Minibinder design against a Coriobacteriia zinc ribbon domain-containing protein

The site on this zinc ribbon domain-containing protein from Coriobacteriia poses a problem of mixed chemistry. Its mostly helical surface sets leucines, valines, a methionine and a tryptophan among arginines and other polar groups, so a binder must cover greasy side chains without leaving buried charges unpaired. The structures and binding outcomes here are all in silico predictions, not measurements.

Target sequence, possibly one domain of the protein: MNEITTEERLRIVEELNRTANDSLGGDSLQRALARITGAEDTSWRGVMRRVAELAYRPTTQVQVAPDGKYHCFACGHDGKTDPTCGLNYCEQCGAEVTN

Starting 74-residue minibinder: QHPSFNLRLLLNAIRRRRRRKLANRLINKIGRIIEEVAEEESDDDEAMEKVVEKMSDEEKKEAIRVMIFIIFGN

In silico complex, binder last:
Amino acid sequence: MNEITTEERLRIVEELNRTANDSLGGDSLQRALARITGAEDTSWRGVMRRVAELAYRPTTQVQVAPDGKYHCFACGHDGKTDPTCGLNYCEQCGAEVTN
Amino acid sequence: QHPSFNLRLLLNAIRRRRRRKLANRLINKIGRIIEEVAEEESDDDEAMEKVVEKMSDEEKKEAIRVMIFIIFGN
Repeated sequence: MNEITTEERLRIVEELNRTANDSLGGDSLQRALARITGAEDTSWRGVMRRVAELAYRPTTQVQVAPDGKYHCFACGHDGKTDPTCGLNYCEQCGAEVTN
Repeated sequence: QHPSFNLRLLLNAIRRRRRRKLANRLINKIGRIIEEVAEEESDDDEAMEKVVEKMSDEEKKEAIRVMIFIIFGN
């Protein structure tokens, strides 16, 4: 099972932002979105499925230490956050933190 | 899991983002059009064609910005 990483989401978001600021370059919206998101099925249904996959985030719970270190119980990643700001998602697997 | 619910997943993601003060006229308009078309049409492709048909170039660029926010949450 392939999980969509935060890094992949960032790459896709950067390309989407470039397209919105520059131009579609003669591509239809459908084709531009299919190319950027990596949809295998380039129909509108396929593009929308891919966008939904990118937007979907599984949930996780984390343990955040006083120094900001945290452990994601969904993927096992150990990361660091500002303990005063809270953590919205795991930087490795992208799971949404619910605790 | 089933492809027939992809449009509903997108609508739910839009609704979640609106609660985080991302609500603006374009987000609300896109959400309303999708809901109206989804109620009348069962084919997700046809629903999106109707939404895009109503959009100007500026609205298309703004829709991309909304998708960025939906995907990443910023």

The starting design has no reliable modelled position on the target. Each variant is made from the best design so far and compared with it, and all substitutions are in the binder.

Variant 1. Met48→Ile in helix 3 is combined with Met67→Glu and Phe72→Tyr in helix 4. With the starting design unplaced, none of the old residues has a known partner. The variant is predicted to bind worse and is dropped. It also lacks a dependable pose, so contacts cannot explain the result.

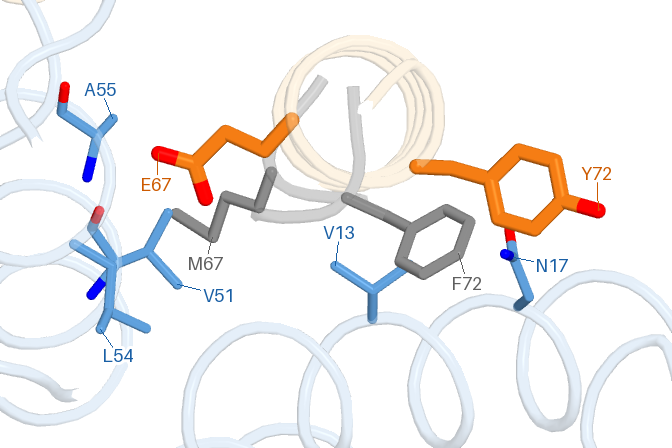
Phe72→Tyr and Met67→Glu near target Val13, Asn17, Val51, Leu54 and Ala55, with the two binders overlaid, old side chains in gray, new ones in orange and target residues in blue. Here and below, any dashes link polar atoms that lie close in one sampled model; the discussion ignores those that don't recur across predictions.

Variant 2. Met48→Ile returns, now with Val52→Tyr one turn along helix 3, where contacts are likewise unknown. Predicted affinity decreases, and the starting design stays. The binder is still not placed with confidence, leaving no structural reason for the decline.

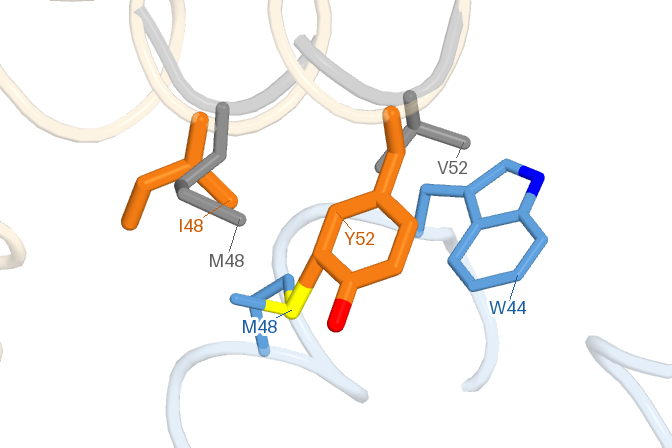
Val52→Tyr and Met48→Ile near target Trp44 and Met48, with the two binders overlaid.

Variant 3. Glu49→Phe in helix 3 and Lys60→Tyr in helix 4 exchange two charged residues with no established contacts for aromatic ones. This design is predicted to bind worse and is set aside. The added rings bring no well-defined interface.

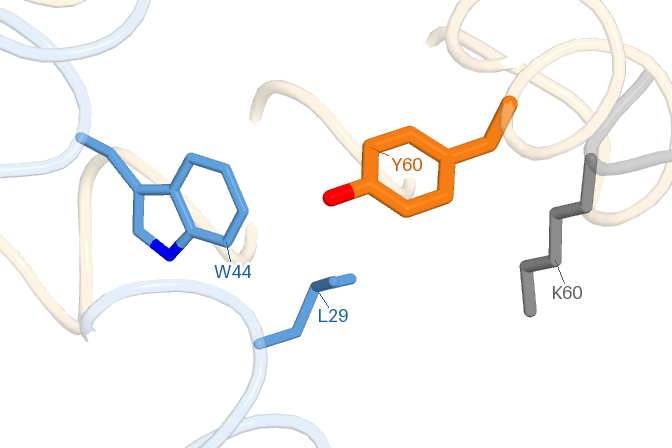
Lys60→Tyr near target Leu29 and Trp44, with the two binders overlaid.

Variant 4. Asp45→Asn removes a negative charge from helix 3, and Phe72→Glu adds one to helix 4. Neither old residue has an assigned partner. Predicted affinity increases, and both substitutions are carried forward. A credible pose emerges, with Asn45 hydrogen bonding to the backbone of target Trp44 and Arg45. Glu72 rests against target Val13, and its backbone hydrogen bonds to target Arg57. Unlike aspartate, asparagine can donate hydrogen bonds as well as accept them, while glutamate may suit the nearby arginines. Either change could be responsible.

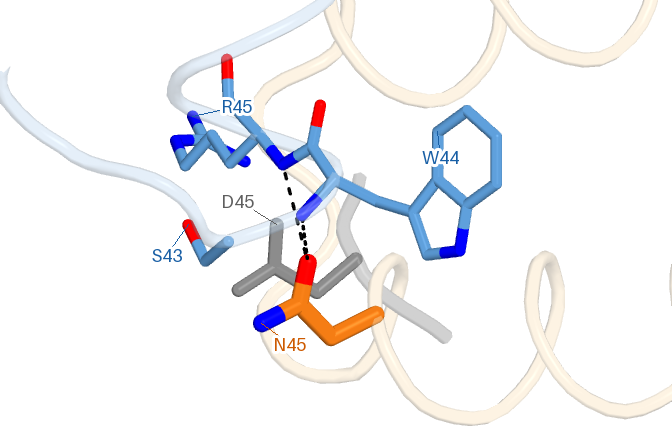
Asp45→Asn beside target Ser43, Trp44 and Arg45.

Variant 5. The substitutions are Pro3→Met in the opening loop, Leu9→Ile in helix 1, and Glu49→Ser and Val52→Phe in helix 3. Pro3 and Leu9 have no lasting contacts, Glu49 grazes target Gln30 and Trp44, and Val52 lies against target Leu29 and Trp44. The variant is predicted to bind better and becomes the best design so far. Ile9 now meets target Met48, as do binder Asn6, Leu10 and Met48. Phe52 keeps the valine's partners, Ser49 only brushes target Trp44, and Met3 makes no steady contact. Enclosing the target's hydrophobic methionine plausibly outweighs the contacts lost with target Arg9, Asp22 and Arg57, though no single substitution can take the credit.

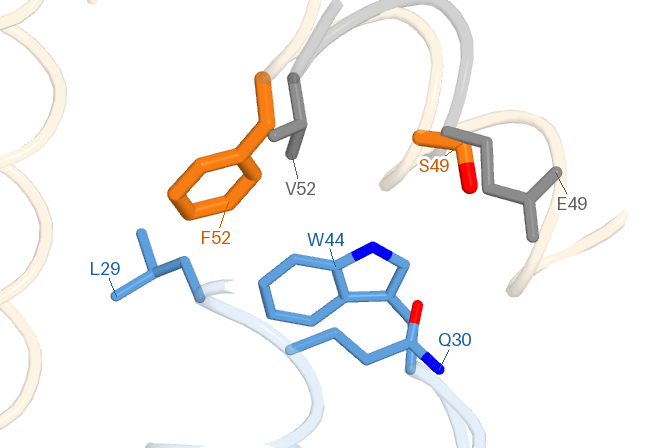
Val52→Phe and Glu49→Ser beside target Leu29, Gln30 and Trp44.

Variant 6. Lys29→Arg in helix 2 accompanies Met67→Ile. Lys29 has no regular partner, whereas Met67 packs against target Leu33 and Met48. Predicted affinity falls, so the pair is rejected. Arg29 makes no steady contact, and Ile67 keeps target Leu33 but trades target Met48 for Val51. Binder Glu72 regains its backbone bond to target Arg57, but Ile9 leaves target Met48, Ile68 leaves target Val13, and Asp44 loses its salt bridge to target Arg45. A short, branched isoleucine may be unable to span the surface that a flexible methionine covers.

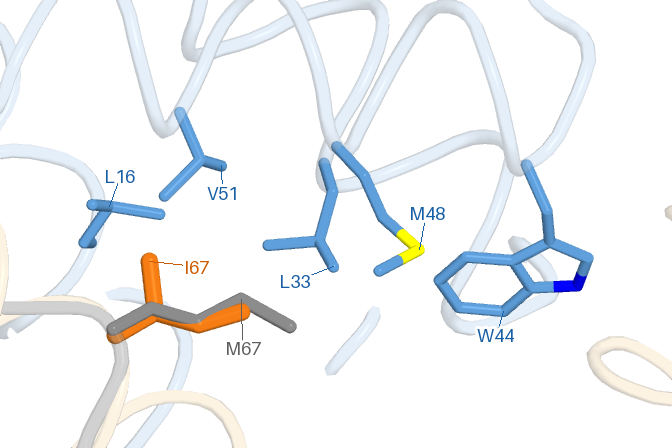
Met67→Ile among target Leu16, Leu33, Trp44, Met48 and Val51.

Variant 7. Ser49→Ala alters a residue in light contact with target Trp44, and Ile71→Phe enlarges a helix 4 side chain that sits on target Val51 and Leu54. The result is predicted to bind much worse and is discarded. No trustworthy pose remains. Since Ser49 contributes little contact, a poor fit of the rigid ring at 71 is the likelier cause.

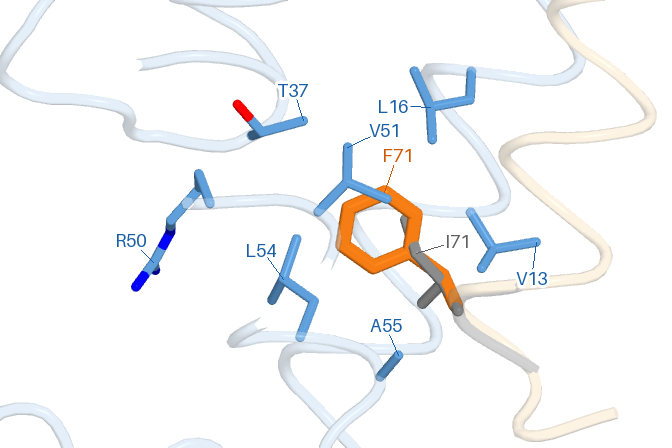
Ile71→Phe in an overlay with target Val13, Leu16, Thr37, Arg50, Val51, Leu54 and Ala55.

Variant 8. Phe52→Met comes with Lys61→Glu, Ile68→Val and Gly73→Leu in helix 4. Phe52 covers target Leu29 and Trp44, Lys61 touches target Ala20, and Ile68 spans target Val13, Leu16 and Asn17. Gly73 has no stable contact. Predicted affinity drops sharply, and nothing is kept. The binder can no longer be placed reliably. Glu61 might be repelled by target Asp22, or Val68 might leave a gap, but the four effects cannot be separated.

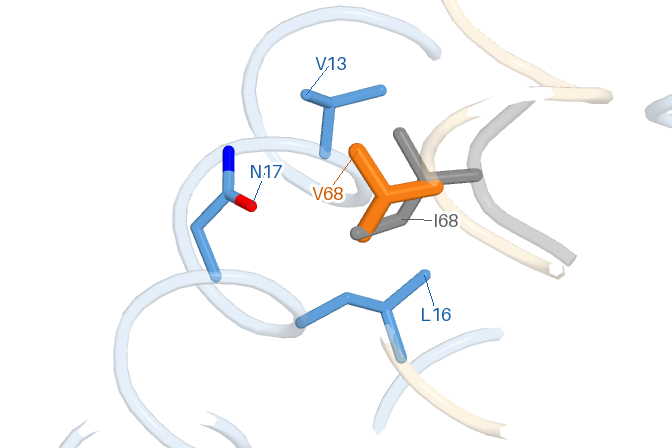
Ile68→Val beside target Val13, Leu16 and Asn17.

Variant 9. Ile64→Met and Glu72→Ala both alter helix 4, where Ile64 packs against target Leu16 and Ala20 and Glu72 against target Val13. The variant is predicted to bind far worse and is not retained. Yet Met64 keeps both partners and adds target Thr19, Leu24 and Leu29, while Ala72 still touches target Val13 and makes a backbone hydrogen bond to target Arg57. Binder Ile70 does lose target Val51, but the contacts hardly explain so large a fall. Touching more residues need not mean a better fit.

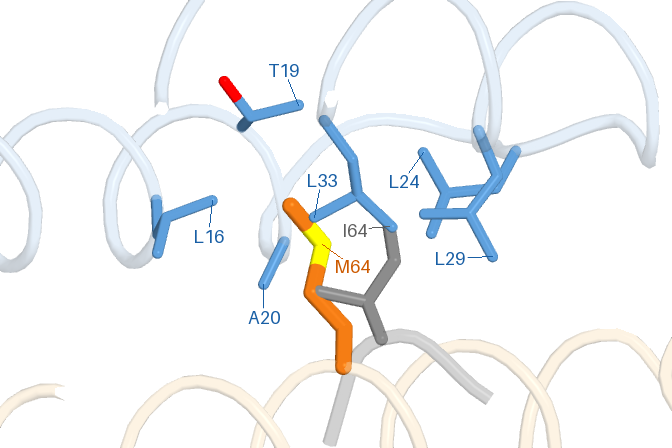
Ile64→Met among target Leu16, Thr19, Ala20, Leu24, Leu29 and Leu33.

Variant 10. Ile9→Glu changes a residue that lies on target Met48, and Phe52→Leu changes one on target Leu29 and Trp44. Predicted affinity decreases steeply, leaving variant 5 in place. The pose becomes uncertain. Leucine preserves the hydrophobic character of 52, so suspicion falls mainly on the carboxylate at 9, which would be costly to bury against a methionine.

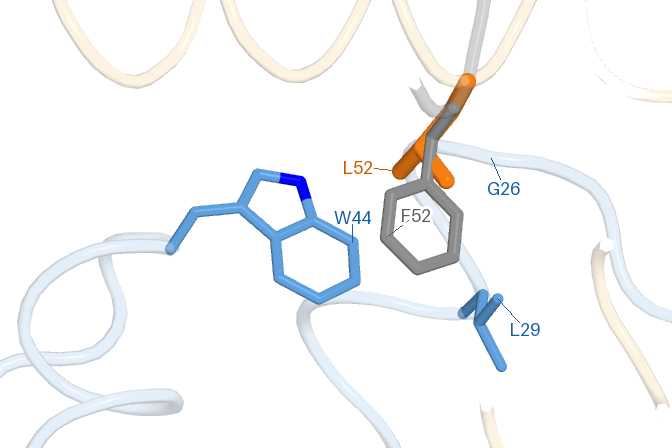
Phe52→Leu near target Gly26, Leu29 and Trp44.

Variant 11. Gln1→Asn, Asn6→Ala and Gly73→Asn modify the two ends of the binder. Only Asn6, in helix 1, has a steady partner, target Met48. This combination is predicted to bind better and is adopted. Ala6 keeps that contact, and neither new asparagine gains one. Binder Phe5 now packs against target Arg45 and Arg49, while Ile71 gains target Arg9 and gives up target Val51. Small, nonpolar and favorable to helices, alanine may let helix 1 settle more snugly, although it is not tested alone.

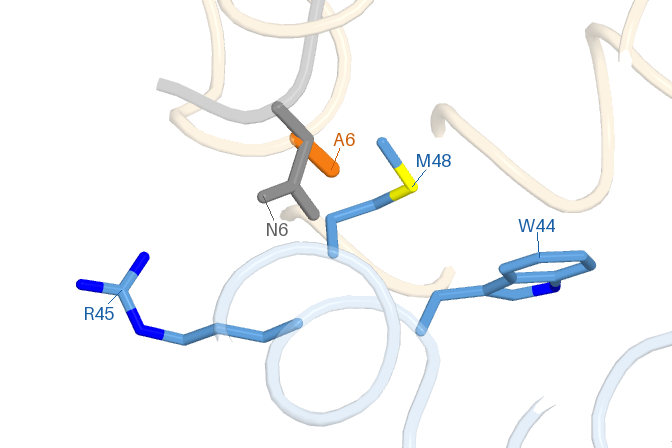
Asn6→Ala beside target Trp44, Arg45 and Met48.

Variant 12. Lys61→Trp, Ile70→Val, Glu72→Asp and Asn74→Glu run along helix 4 into the tail. Lys61 touches target Ala20 and Leu24 and hydrogen bonds to the backbone of target Asp22. Ile70, Glu72 and Asn74 rest on target Val51, Val13 and Ala55, respectively. The design is predicted to bind much worse and is abandoned. It has no convincing pose. Tryptophan is unlikely to reproduce the lysine's long-reaching hydrogen bond, and the shorter side chains at 70 and 72 could also loosen the fit.

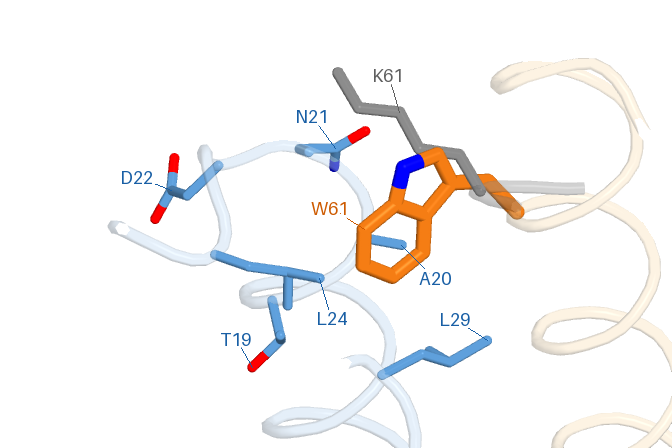
Lys61→Trp near target Thr19, Ala20, Asn21, Asp22, Leu24 and Leu29.

Variant 13. Asn45→Gln, Met48→Gln and Phe52→Tyr all lie on one face of helix 3. Asn45 hydrogen bonds to the backbone of target Trp44, binder Met48 contacts target Trp44 and Met48, and Phe52 contacts target Leu29 and Trp44. A large decrease in predicted affinity follows, and variant 11 stands. The modelled complex is no longer dependable. Polar groups at 48 and 52 probably suit this greasy patch poorly, and the longer amide at 45 may miss its hydrogen bond.

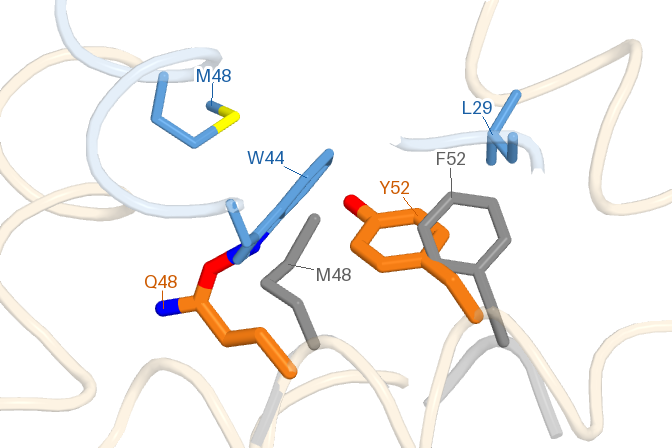
Phe52→Tyr and Met48→Gln beside target Leu29, Trp44 and Met48.

Variant 14. Lys29→Arg is tried again, this time with Phe52→Val, which restores the starting residue. Lys29 has no steady partner, and Phe52 lies against target Leu29 and Trp44. Predicted affinity rises, and both substitutions are kept. Arg29 still makes no lasting contact, Val52 touches only target Trp44, and binder Met48 loses target Met48. These contacts do not explain the gain. They do suggest that a ring at 52 is dispensable, and that the improvement in variant 5 may have come from its other changes.

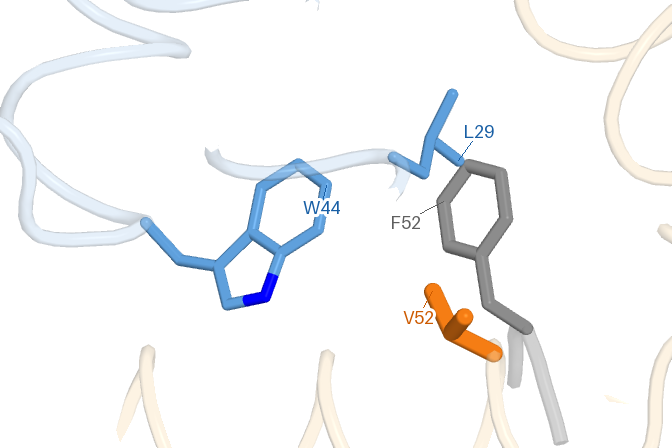
Phe52→Val beside target Leu29 and Trp44.

Variant 15. Ile70→Val and Ile71→Val shorten two helix 4 side chains, while Asn74→Gln lengthens the terminal one. Ile70 touches target Val51, Ile71 touches target Arg9, Val13 and Leu54, and Asn74 touches target Ala55. The variant is predicted to bind far worse and is rejected. Val70 shifts to target Ala55 and Gln74 to target Arg9. Val71 keeps target Val13 and Leu54, with a backbone hydrogen bond to target Arg9. Farther away, binder Ile9 gains target Ala52, but Phe5 loses target Met48 and Arg65 loses its packing and hydrogen bond with target Ala20. The smaller side chains may let the whole binder slip.

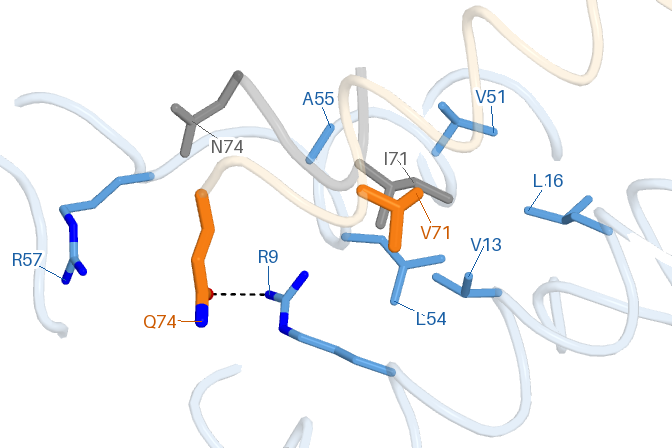
Ile71→Val and Asn74→Gln among target Arg9, Val13, Leu16, Val51, Leu54, Ala55 and Arg57.

Variant 16. Asn45→Phe replaces the amide that bonds to the backbone of target Trp44. Ile64→Val trims a residue nestled among target Leu16, Thr19, Ala20 and Leu29. Predicted affinity falls a long way, so neither is carried forward. No reliable pose is found. Phenylalanine cannot make the side-chain hydrogen bond, and valine may underfill the hollow, so both are plausible causes.

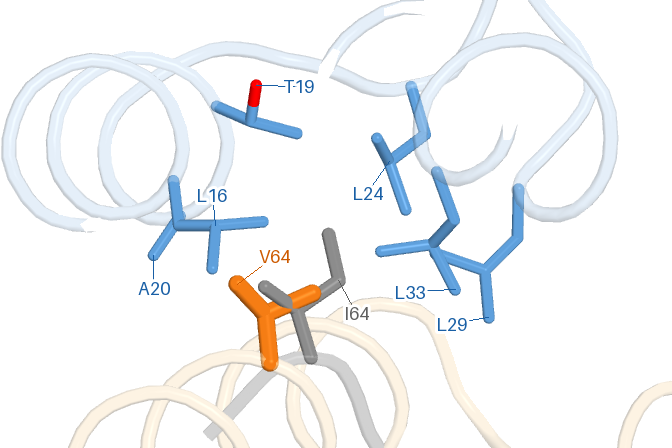
Ile64→Val among target Leu16, Thr19, Ala20, Leu24, Leu29 and Leu33.

Variant 17. Ile9→Phe and Ile71→Tyr introduce rings where Ile9 meets target Met48 and Ile71 meets target Arg9, Val13 and Leu54. This design is predicted to bind much worse and is dropped. Both rings keep the old partners and reach target Ala55, and Phe9 also touches target Val51 and Ala52. Binder Asn45 and Val52 pick up target Arg45 and Leu29, but Ile70 loses target Val51 and Glu72 loses target Val13. The rings may crowd out their neighbors, consistent with the result for phenylalanine at 71.

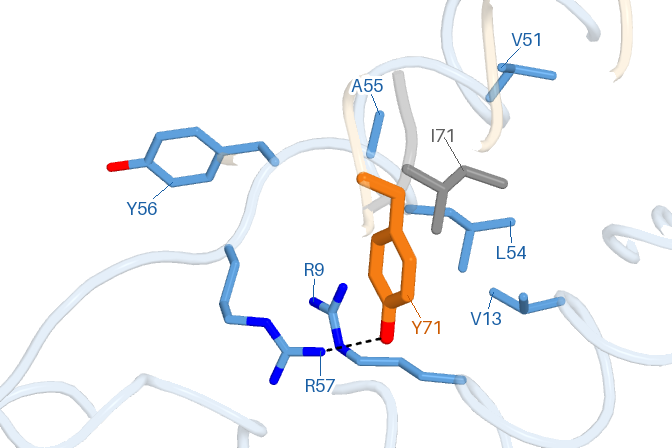
Ile71→Tyr among target Arg9, Val13, Val51, Leu54, Ala55, Tyr56 and Arg57.

The overall best is variant 14, which has a confidently modelled interface and is predicted to bind far better than the starting design. It carries Gln1→Asn, Pro3→Met, Asn6→Ala, Leu9→Ile, Lys29→Arg, Asp45→Asn, Glu49→Ser, Phe72→Glu and Gly73→Asn.

Final sequence: NHMSFALRILLNAIRRRRRRKLANRLINRIGRIIEEVAEEESDDNEAMSKVVEKMSDEEKKEAIRVMIFIIENN

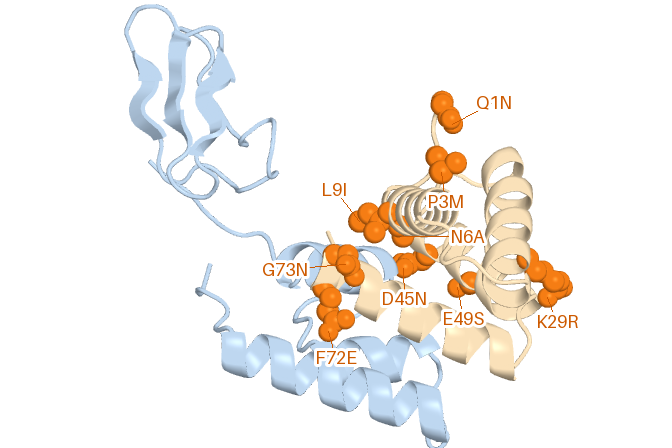
The whole final complex, with the target in pale blue, the binder in pale orange and side chains that differ from the start as orange spheres.

The predictions favor a hydrophobic face built from three binder helices. On helix 4, Ile64, Met67, Ile68, Ile70 and Ile71 cover the surface around target Val13, Leu16, Leu29, Leu33, Val51 and Leu54, with isoleucine's size and methionine's reach apparently well matched to their places. On helix 1, Phe5, a small Ala6 and the aliphatic Ile9 and Leu10 surround target Met48. On helix 3, binder Met48 and a compact Val52 supply nonpolar packing against target Trp44.

At the rim, the favored design uses polar side chains with specific partners. Binder Asp44 forms a salt bridge with target Arg45, while Asn45, Lys61 and Arg65 hydrogen bond to the backbone at target Trp44, Asp22 and Ala20, respectively. Binder Glu72 lies against target Val13.

Because every variant combines substitutions, the cautions are inferences. The predictions disfavor charged or polar groups at binder positions 9 and 48, rings at 71, shortening the helix 4 isoleucines, and replacing Asn45 or Lys61. They also give no reason to enlarge a side chain merely to touch more of the target.